# A nanobody against the helices and strand edge of a sulfate transporter

The surface covered by this nanobody lay on a sulfate transporter from Dactylosporangium, modelled with a sequence that may represent only one domain. It comprised a helix bearing leucines, a glutamine and an arginine, the end of a second helix, and the edge of a β-strand. All structures and outcomes here were computed, and none was confirmed by experiment.

Target sequence: MISVDGELTVMNAAEQHERLLRALGDSPLEVGLAGVTELDTAGLQVLLLLSREAARRGVAVSFAGHSPAVLDVLELVGLSPSLEVDS

Starting nanobody: QVQLVESGGGVVQPGRSLRLSCAASGSISNIVLMGWYRQAPGKQRELVASIISYDGSPNYADSVKGRFTISRDNSKNTMYLQMNSLKPEDTAVYYCYADKLPSITSGSFTFEVYWGQGTQVTVSS

The two are predicted to dock like this:
């Protein structure tokens, strides 16, 4: 498991993307997010691009231990089912 | 389930332009990113461009920066790829894709991915 601690934002997105890609090998990768204190949409794109590259290589990636900062962003961009807006 | 339908492919001469469209339908709530991959004969699929649904933030492969523009129309759940200054190297099947965020119920998650059937783009003189 590799962890992301602190910010995952436009300020460090490229660096974190490269770090996570280097950790992506031939075995399944679990990415720990419990230590993420701030996430923006640039940081979210890092997670999505990592998932797509892993799928291209045929390697599984999962994300574990999401923090309040991560949940806030996921709810905002995904319009969580618990906040139902379909009408 | 999400259905993705591409259109706009064709055969063009080098230097010309094409615009690809991808219409999303079905259970399209929680699509967080849409984008384009392409696959040339004998090669692996490669990222071309992507766009975050929430704020429209784009991302491009280096090989297409400055020539291709990704955009979306929120009211129609449709994404576009404007391809200018096309080169023979851009010849490929272009696949629309979408990443959907599932319900978070357990403290871990993966993104769900959906693919279109692809549209052929051929650039030749």
């Amino acid at each position: 498991m590799i962890s992301v601690d602190g910010e995952l934002t436009v300020m460090n997105a490229a660096e974190q993307h490269e770090r996570l890609l280097r950790a992506l090998g031939d075995s399944p990768l679990e990415v720990g997010l419990a230590g993420v204190t701030e996430l923006d949409t640039a940081g979210l794109q890092v997670l999505l691009l990592l998932s797509r590259e892993a799928a291209r290589r045929g390697v599984a990636v999962s994300f574990a231990g999401h923090s309040p900062a991560v949940l806030d962003v996921l709810e905002l961009v995904g319009l969580s089912p618990s906040l139902e807006v379909d009408s | 389930q999400v259905q993705l339908v591409e259109s706009g492919g064709g055969v063009v001469q080098p230097g010309r332009s094409l615009r690809l469209s991808c219409a999303a339908s079905g259970s399209i709530s929680n699509i967080v990113l849409m984008g384009w991959y392409r696959q040339a004969p004998g090669k692996q699929r490669e990222l071309v461009a992507s766009i975050i649904s929430y704020d429209g933030s784009p991302n491009y492969a280096d090989s297409v920066k400055g020539r291709f523009t990704i955009s979306r129309d929120n009211s129609k759940n449709t994404m576009y790829l404007q391809m200018n200054s096309l080169k023979p190297e851009d010849t490929a099947v272009y696949y629309c894709y979408a990443d959907k965020l599932p319900s978070i119920t357990s403290g871990s998650f993966t993104f769900e991915v959906y693919w279109g059937q692809g549209t052929q783009v051929t650039v030749s003189s």

Numbering runs sequentially along each chain, without an antibody scheme. At the outset, the binder's CDR1 and CDR2 loops lay around target Q45, L48 and V77, while CDR3 reached from target R52 to the strand at F63. Each candidate was built on and compared with the template, meaning the best design up to that point.

## CDR3 and CDR2 across the helical face

The swap F111G underperformed the starting design in silico. The binder's phenylalanine had rested against target L47, L48 and F63, bridging helix and strand. With glycine, the complex could not be placed reliably. Losing the ring probably left that hydrophobic patch uncovered, and glycine may also have loosened the loop.

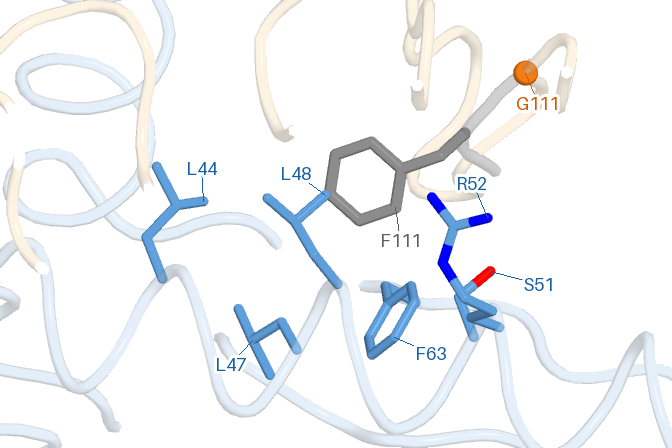
F111G near target L47, L48 and F63, with the old side chain gray, the new residue orange and target residues blue. Throughout, dashed lines are the polar contacts of just the one model drawn; some don't hold up in repeat predictions, and the text doesn't count them.

With P58L+D99E, predicted binding was essentially unchanged, and the template stayed. Binder position 58 went from grazing target Q45 to having no consistent partner. E99 still lay against target L48 and R52, but a hydrogen bond to the arginine's backbone replaced the aspartate's salt bridge. The pose shifted, bringing binder F111 onto target S51 and binder V113 onto target A55, which may have offset the losses.

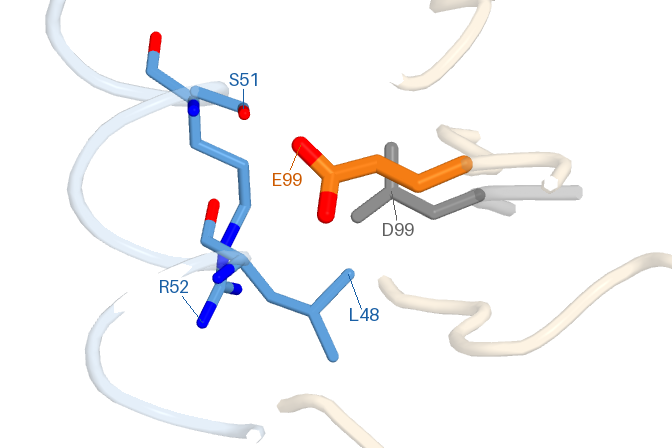
D99E beside target L48, S51 and R52.

P102I was predicted to boost binding and became the template. Neither residue at this CDR3 position held a lasting contact with the target. Elsewhere, binder T110 gained a hydrogen bond to the target's V61 backbone and binder F111 reached target S51, while hydrogen bonds to target T41, Q45 and R56 disappeared. The contacts offered no clear explanation, though removing proline's backbone restraint may have let the loop settle differently.

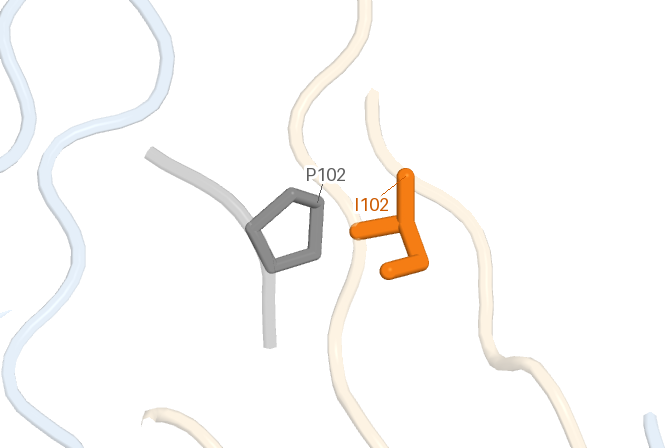
P102I, with no target residue near enough to be drawn.

I52F+G107S outperformed the template by a wide margin in silico, and both swaps were carried forward. In CDR2, I52 had only brushed target L44 and Q45, whereas the larger phenylalanine lay against both and against T41. In CDR3, S107 kept a backbone hydrogen bond to target H66 and added a main-chain bond with G65. Fuller coverage of the helix and better backbone pairing were both plausible causes, and this candidate could not separate them.

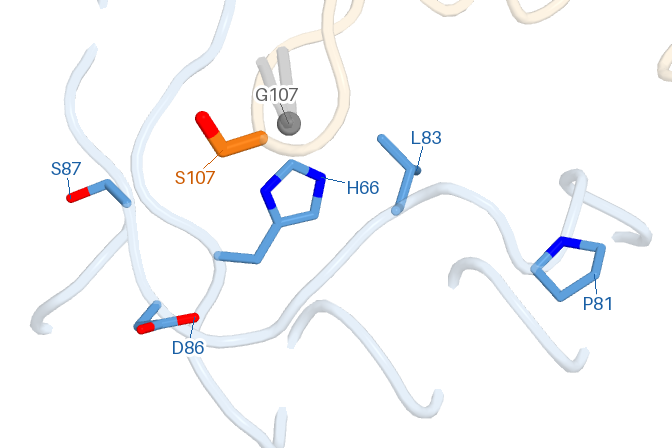
G107S with target H66, P81, L83, D86 and S87.

Y54R+F111W sharply reduced predicted binding. Binder Y54 had covered target L76 and V77, and binder F111 had fitted among target L47, L48, S51 and F63. No dependable arrangement emerged afterwards. Tryptophan may have been too bulky for its site, or arginine a poor cover for nonpolar side chains.

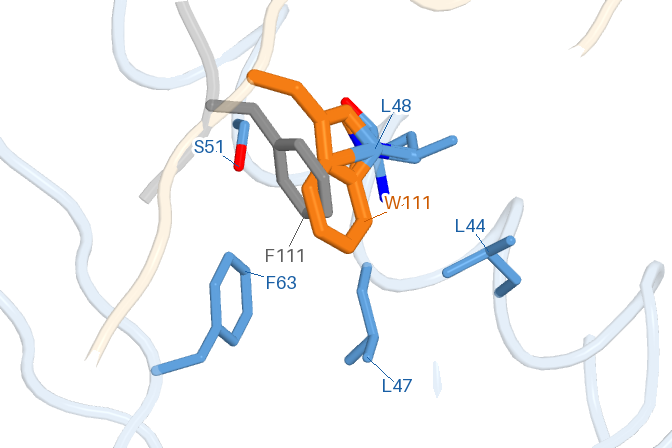
F111W among target L44, L47, L48, S51 and F63.

## CDR3 at the strand edge

I104L+F109D fell far below the template in silico. Binder I104 had merely skimmed target S62, but binder F109 had occupied a pocket lined by the target's L33, F63, H66 and L74, while pairing its backbone with F63. The new complex was too uncertain to interpret. The cost of burying a carboxylate in a largely nonpolar pocket made F109D the likelier cause, although it was not tested alone.

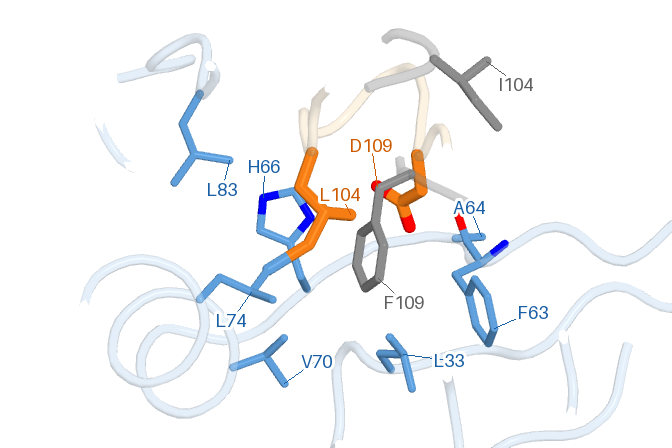
I104L+F109D near target L33, F63, H66 and L74.

S106G+F109I was predicted to diminish binding greatly. Binder position 106 lost its main-chain hydrogen bond with target E84. I109 preserved the backbone pairing with target F63 and still touched H66 and L74, but its side chain no longer reached the target's L33 or F63. The neighbouring binder residues S108 and T110 also let go of the strand.

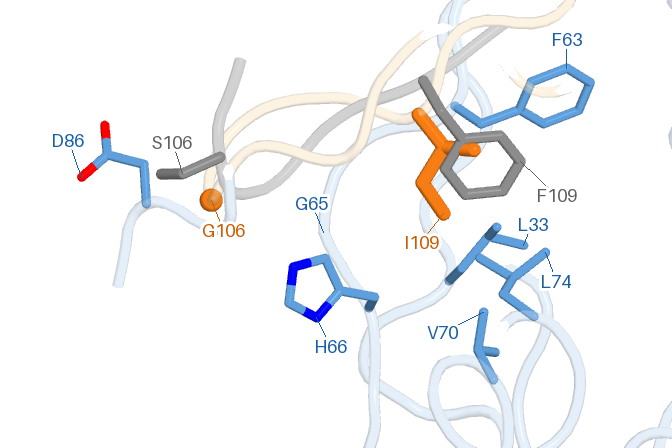
S106G+F109I with target L33, F63, H66, L74 and D86.

F109I alone also underperformed severely in silico. The ring's contacts with target L33, F63, H66 and L74 gave way to a complex with no trustworthy placement. This swap was therefore damaging even without S106G, perhaps because a short, branched side chain cannot fill the space of a flat ring.

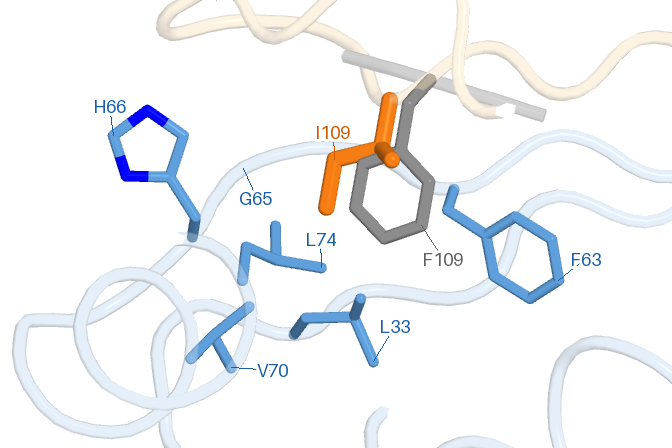
F109I beside target L33, F63, H66 and L74.

## CDR2 at the helix end

Predicted binding improved with Y54K+D55I, which became the template. Binder Y54 had covered target L76 and V77 while D55 had no regular partner. Now I55 took over that patch, K54 lay along target V77 and G78, and binder F52 also reached V77. Isoleucine suits such a surface, and lysine can lend its aliphatic stem while keeping its charge in water, but the gain belonged to the pair.

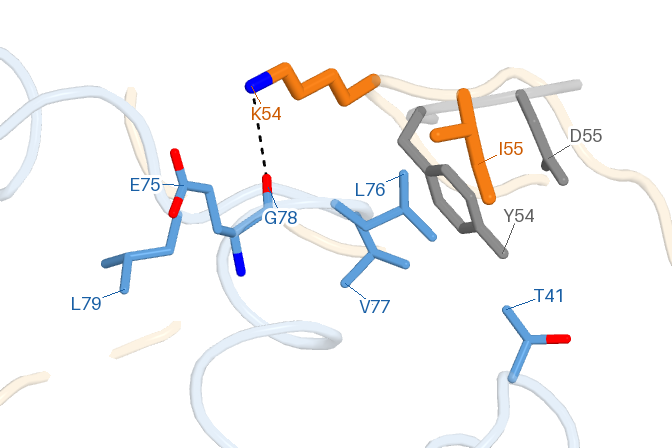
Y54K+D55I near target L76, V77 and G78.

## The strand-side pocket and the central helix

On this template, F109I again diminished predicted binding. The isoleucine kept its backbone bond to target F63 but lacked the ring's side-chain contacts with target L33 and F63. Binder I104 and T105 found new contacts around target H66, apparently too little to compensate as binder S108 and T110 withdrew from the strand.

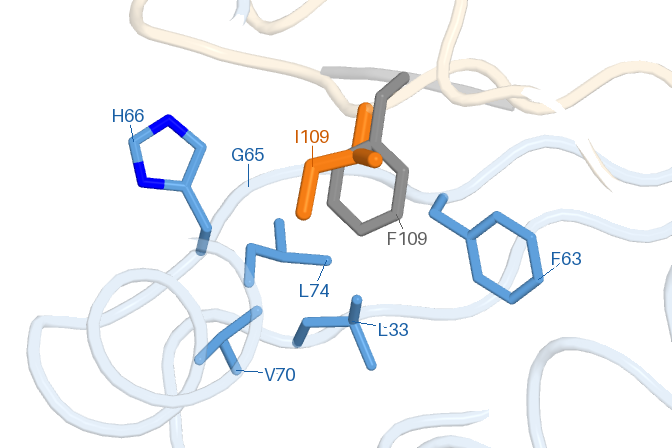
F109I among target L33, F63, H66, V70 and L74.

I104Y left predicted binding about the same and was not kept. Where the isoleucine had only grazed target S62, tyrosine lay against target H66, L74 and P81. However, binder S108, T110 and F111 lost their respective contacts with target A64, V61 and S51. The loop seemed to have traded one foothold for another.

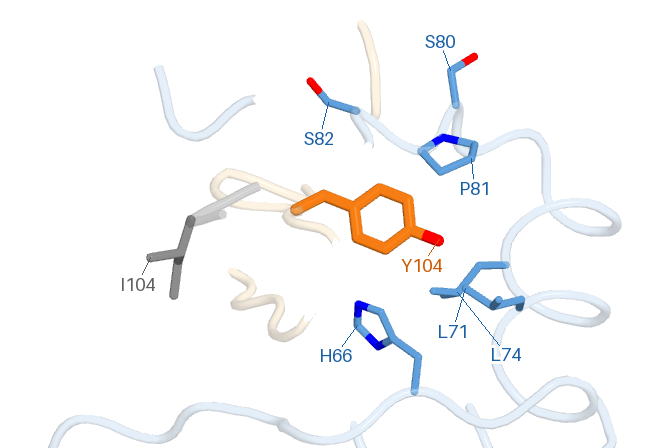
I104Y near target H66, L74 and P81, with the old binder superimposed on the new pose.

A large drop in predicted binding followed V32D+S50H. In CDR1, a valine lightly touching target L48 and V77 became an aspartate against target L79, placing charge in nonpolar surroundings. In CDR2, H50 kept serine's hydrogen bond to target Q45 and added one to R52, but binder F52 lost its hold on target T41 and Q45. Either desolvating the acid or disturbing the phenylalanine could have outweighed the added bond.

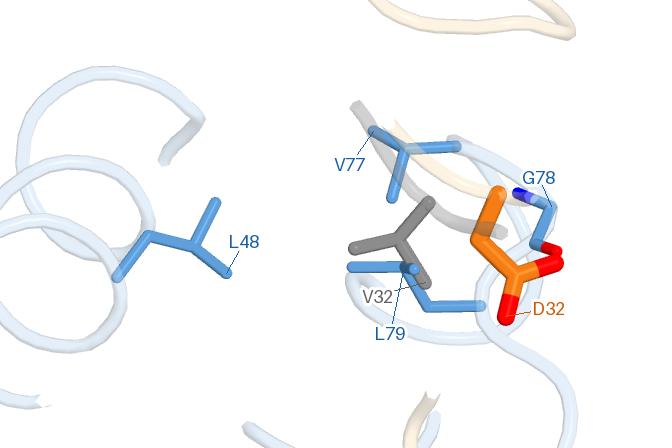
V32D beside target L48, V77, G78 and L79.

S108T+F109I underperformed in silico. Binder S108 had rested on target A64, whereas threonine only brushed F63 and G65 in a shifted pose. I109 once more fell short of the target's L33 and F63 side chains, so changing its neighbour did not restore the fit.

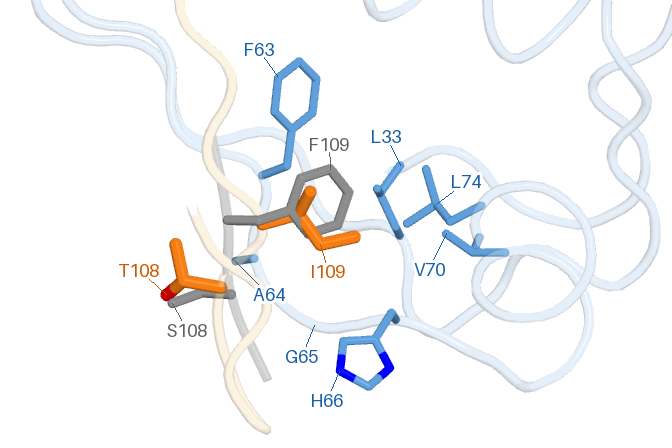
S108T+F109I with target L33, F63, A64, G65 and H66.

The binder's L33Y, in CDR1, was predicted to diminish binding substantially. Tyrosine retained leucine's contacts with target Q45 and L48 and added a hydrogen bond to Q45. Yet binder S50 lost its own bond to that glutamine, and binder D99 lost its close packing with target R52. The larger ring probably crowded a region that leucine already fitted.

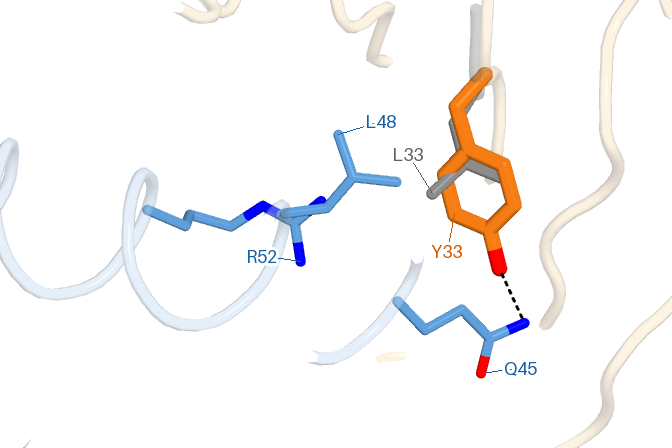
Binder L33Y facing target Q45, L48 and R52.

F52W+F109Y reduced predicted binding. W52 kept the phenylalanine's contacts and extended to target L48, while Y109 held target F63 and H66 but lost the target's L33 and L74. The hydrogen bond from binder S50 to target Q45 also went. A hydroxyl may have been unwelcome between the leucines, or tryptophan may have displaced its neighbours; the two effects were not separated.

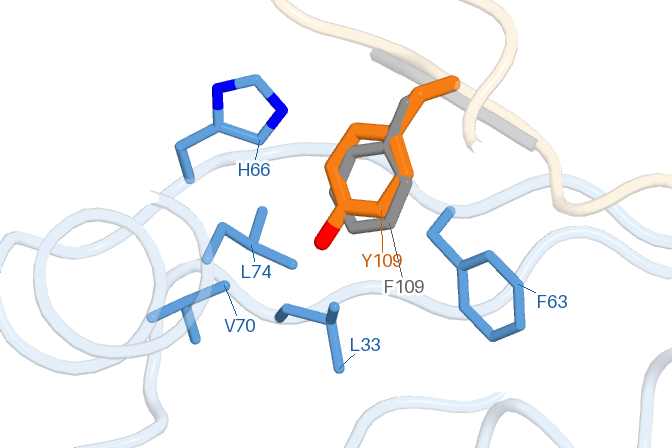
F109Y among target L33, F63, H66 and L74.

## Around target R52 and along CDR3

Y97Q+S106Y fared worse than the template in silico. Binder position 97 still touched target R52, and position 106 remained in only glancing contact near target H66. The contacts did little to explain the result, although glutamine offers an arginine less flat surface than tyrosine does.

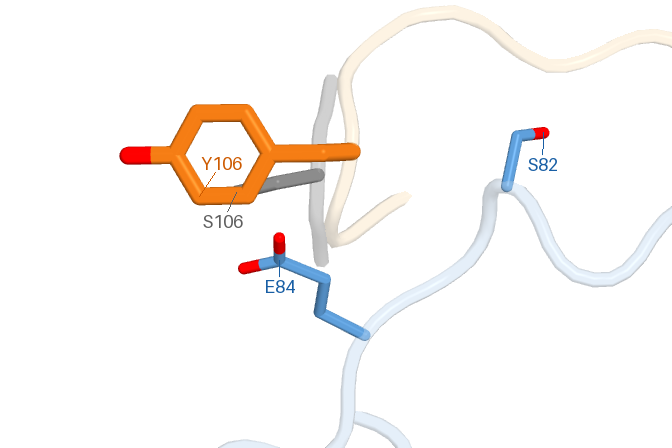
S106Y near target S82 and E84.

I55D+S107G, which restored two starting residues, greatly reduced predicted binding. Aspartate gave up isoleucine's contacts with target L76 and V77. G107 kept the main-chain bond with target G65 and added one to H66. The visible loss was thus in CDR2, although a more flexible CDR3 could also have contributed.

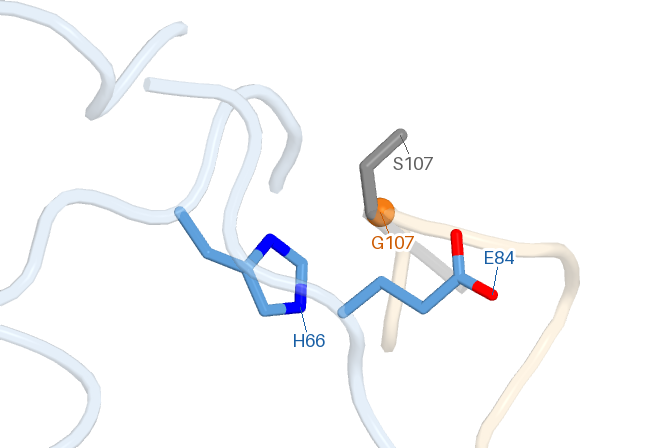
S107G with target H66 and E84.

D99G underperformed heavily in silico. The binder's aspartate had lain against target L48 and R52 and formed a salt bridge with the arginine; glycine retained only a faint touch on L48. Binder Y97 also lost target R52, and a new contact there from binder W115 did not make up the deficit. Since the earlier candidate carrying E99 had held level without the salt bridge, lost side-chain packing or nearby negative charge may have mattered more than that particular bond.

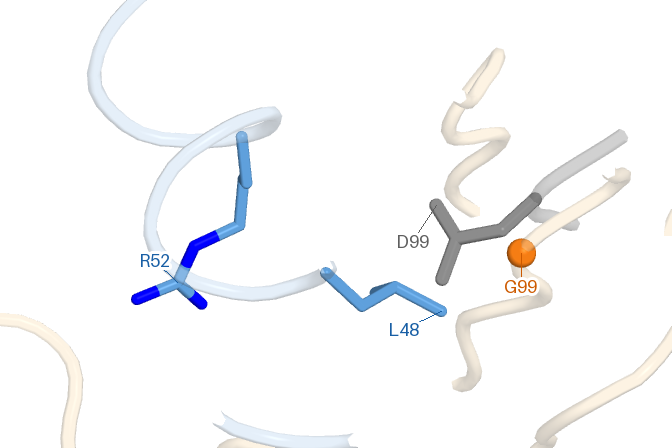
D99G opposite target L48 and R52.

Predicted binding was reduced by F109I+T110I. I109 retained its backbone pairing with target F63, but its side chain met only H66. I110, which has no hydroxyl, lost threonine's hydrogen bond to the target's V61 backbone. F109I alone had already broken that bond and underperformed, so any added cost of T110I was unclear.

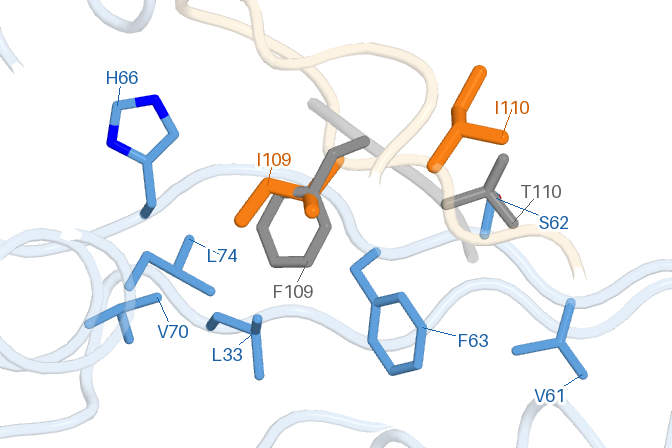
F109I+T110I along target V61, S62, F63 and H66.

## The assembled interface

The best design carried I52F+Y54K+D55I+P102I+G107S. It far outperformed the starting nanobody in silico, and its interface was predicted with confidence.

Final nanobody: QVQLVESGGGVVQPGRSLRLSCAASGSISNIVLMGWYRQAPGKQRELVASIFSKIGSPNYADSVKGRFTISRDNSKNTMYLQMNSLKPEDTAVYYCYADKLISITSSSFTFEVYWGQGTQVTVSS

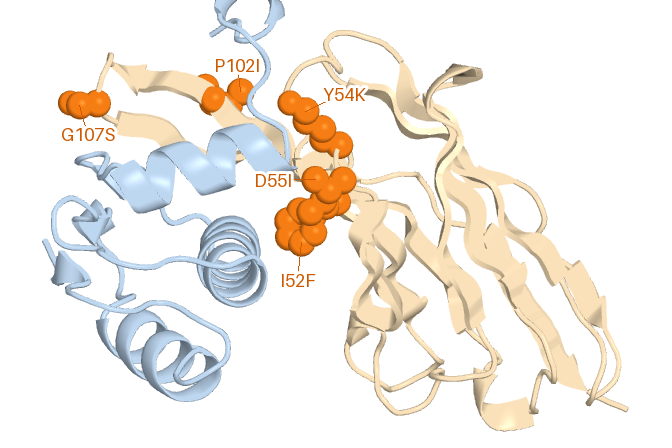
The whole final complex, with the target pale blue, the binder pale orange and side chains that differ from the start as orange spheres.

The predictions favored a CDR3 that paired its backbone with target F63 and G65 and presented phenylalanines at binder positions 109 and 111. The first filled the pocket formed by target L33, F63, H66 and L74, and the second bridged helix and strand. Every candidate that replaced either ring underperformed, though only F109I and F111G were tested alone. Isoleucine was preferred to proline at binder position 102, apparently for an indirect reason.

On the helices, the predictions favored an acidic side chain at binder position 99 facing target R52, with binder Y97 alongside, and leucine over tyrosine at binder position 33. They also favored nonpolar cover from CDR2 over target L44, L76 and V77, supplied by binder F52 and I55, which arrived together with S107 and K54 respectively. They disfavored candidates that put aspartate against hydrophobic surface at binder positions 32 or 109, or enlarged the residues around target Q45. An extra hydrogen bond or contact was of little predicted value when it displaced packing that already fitted.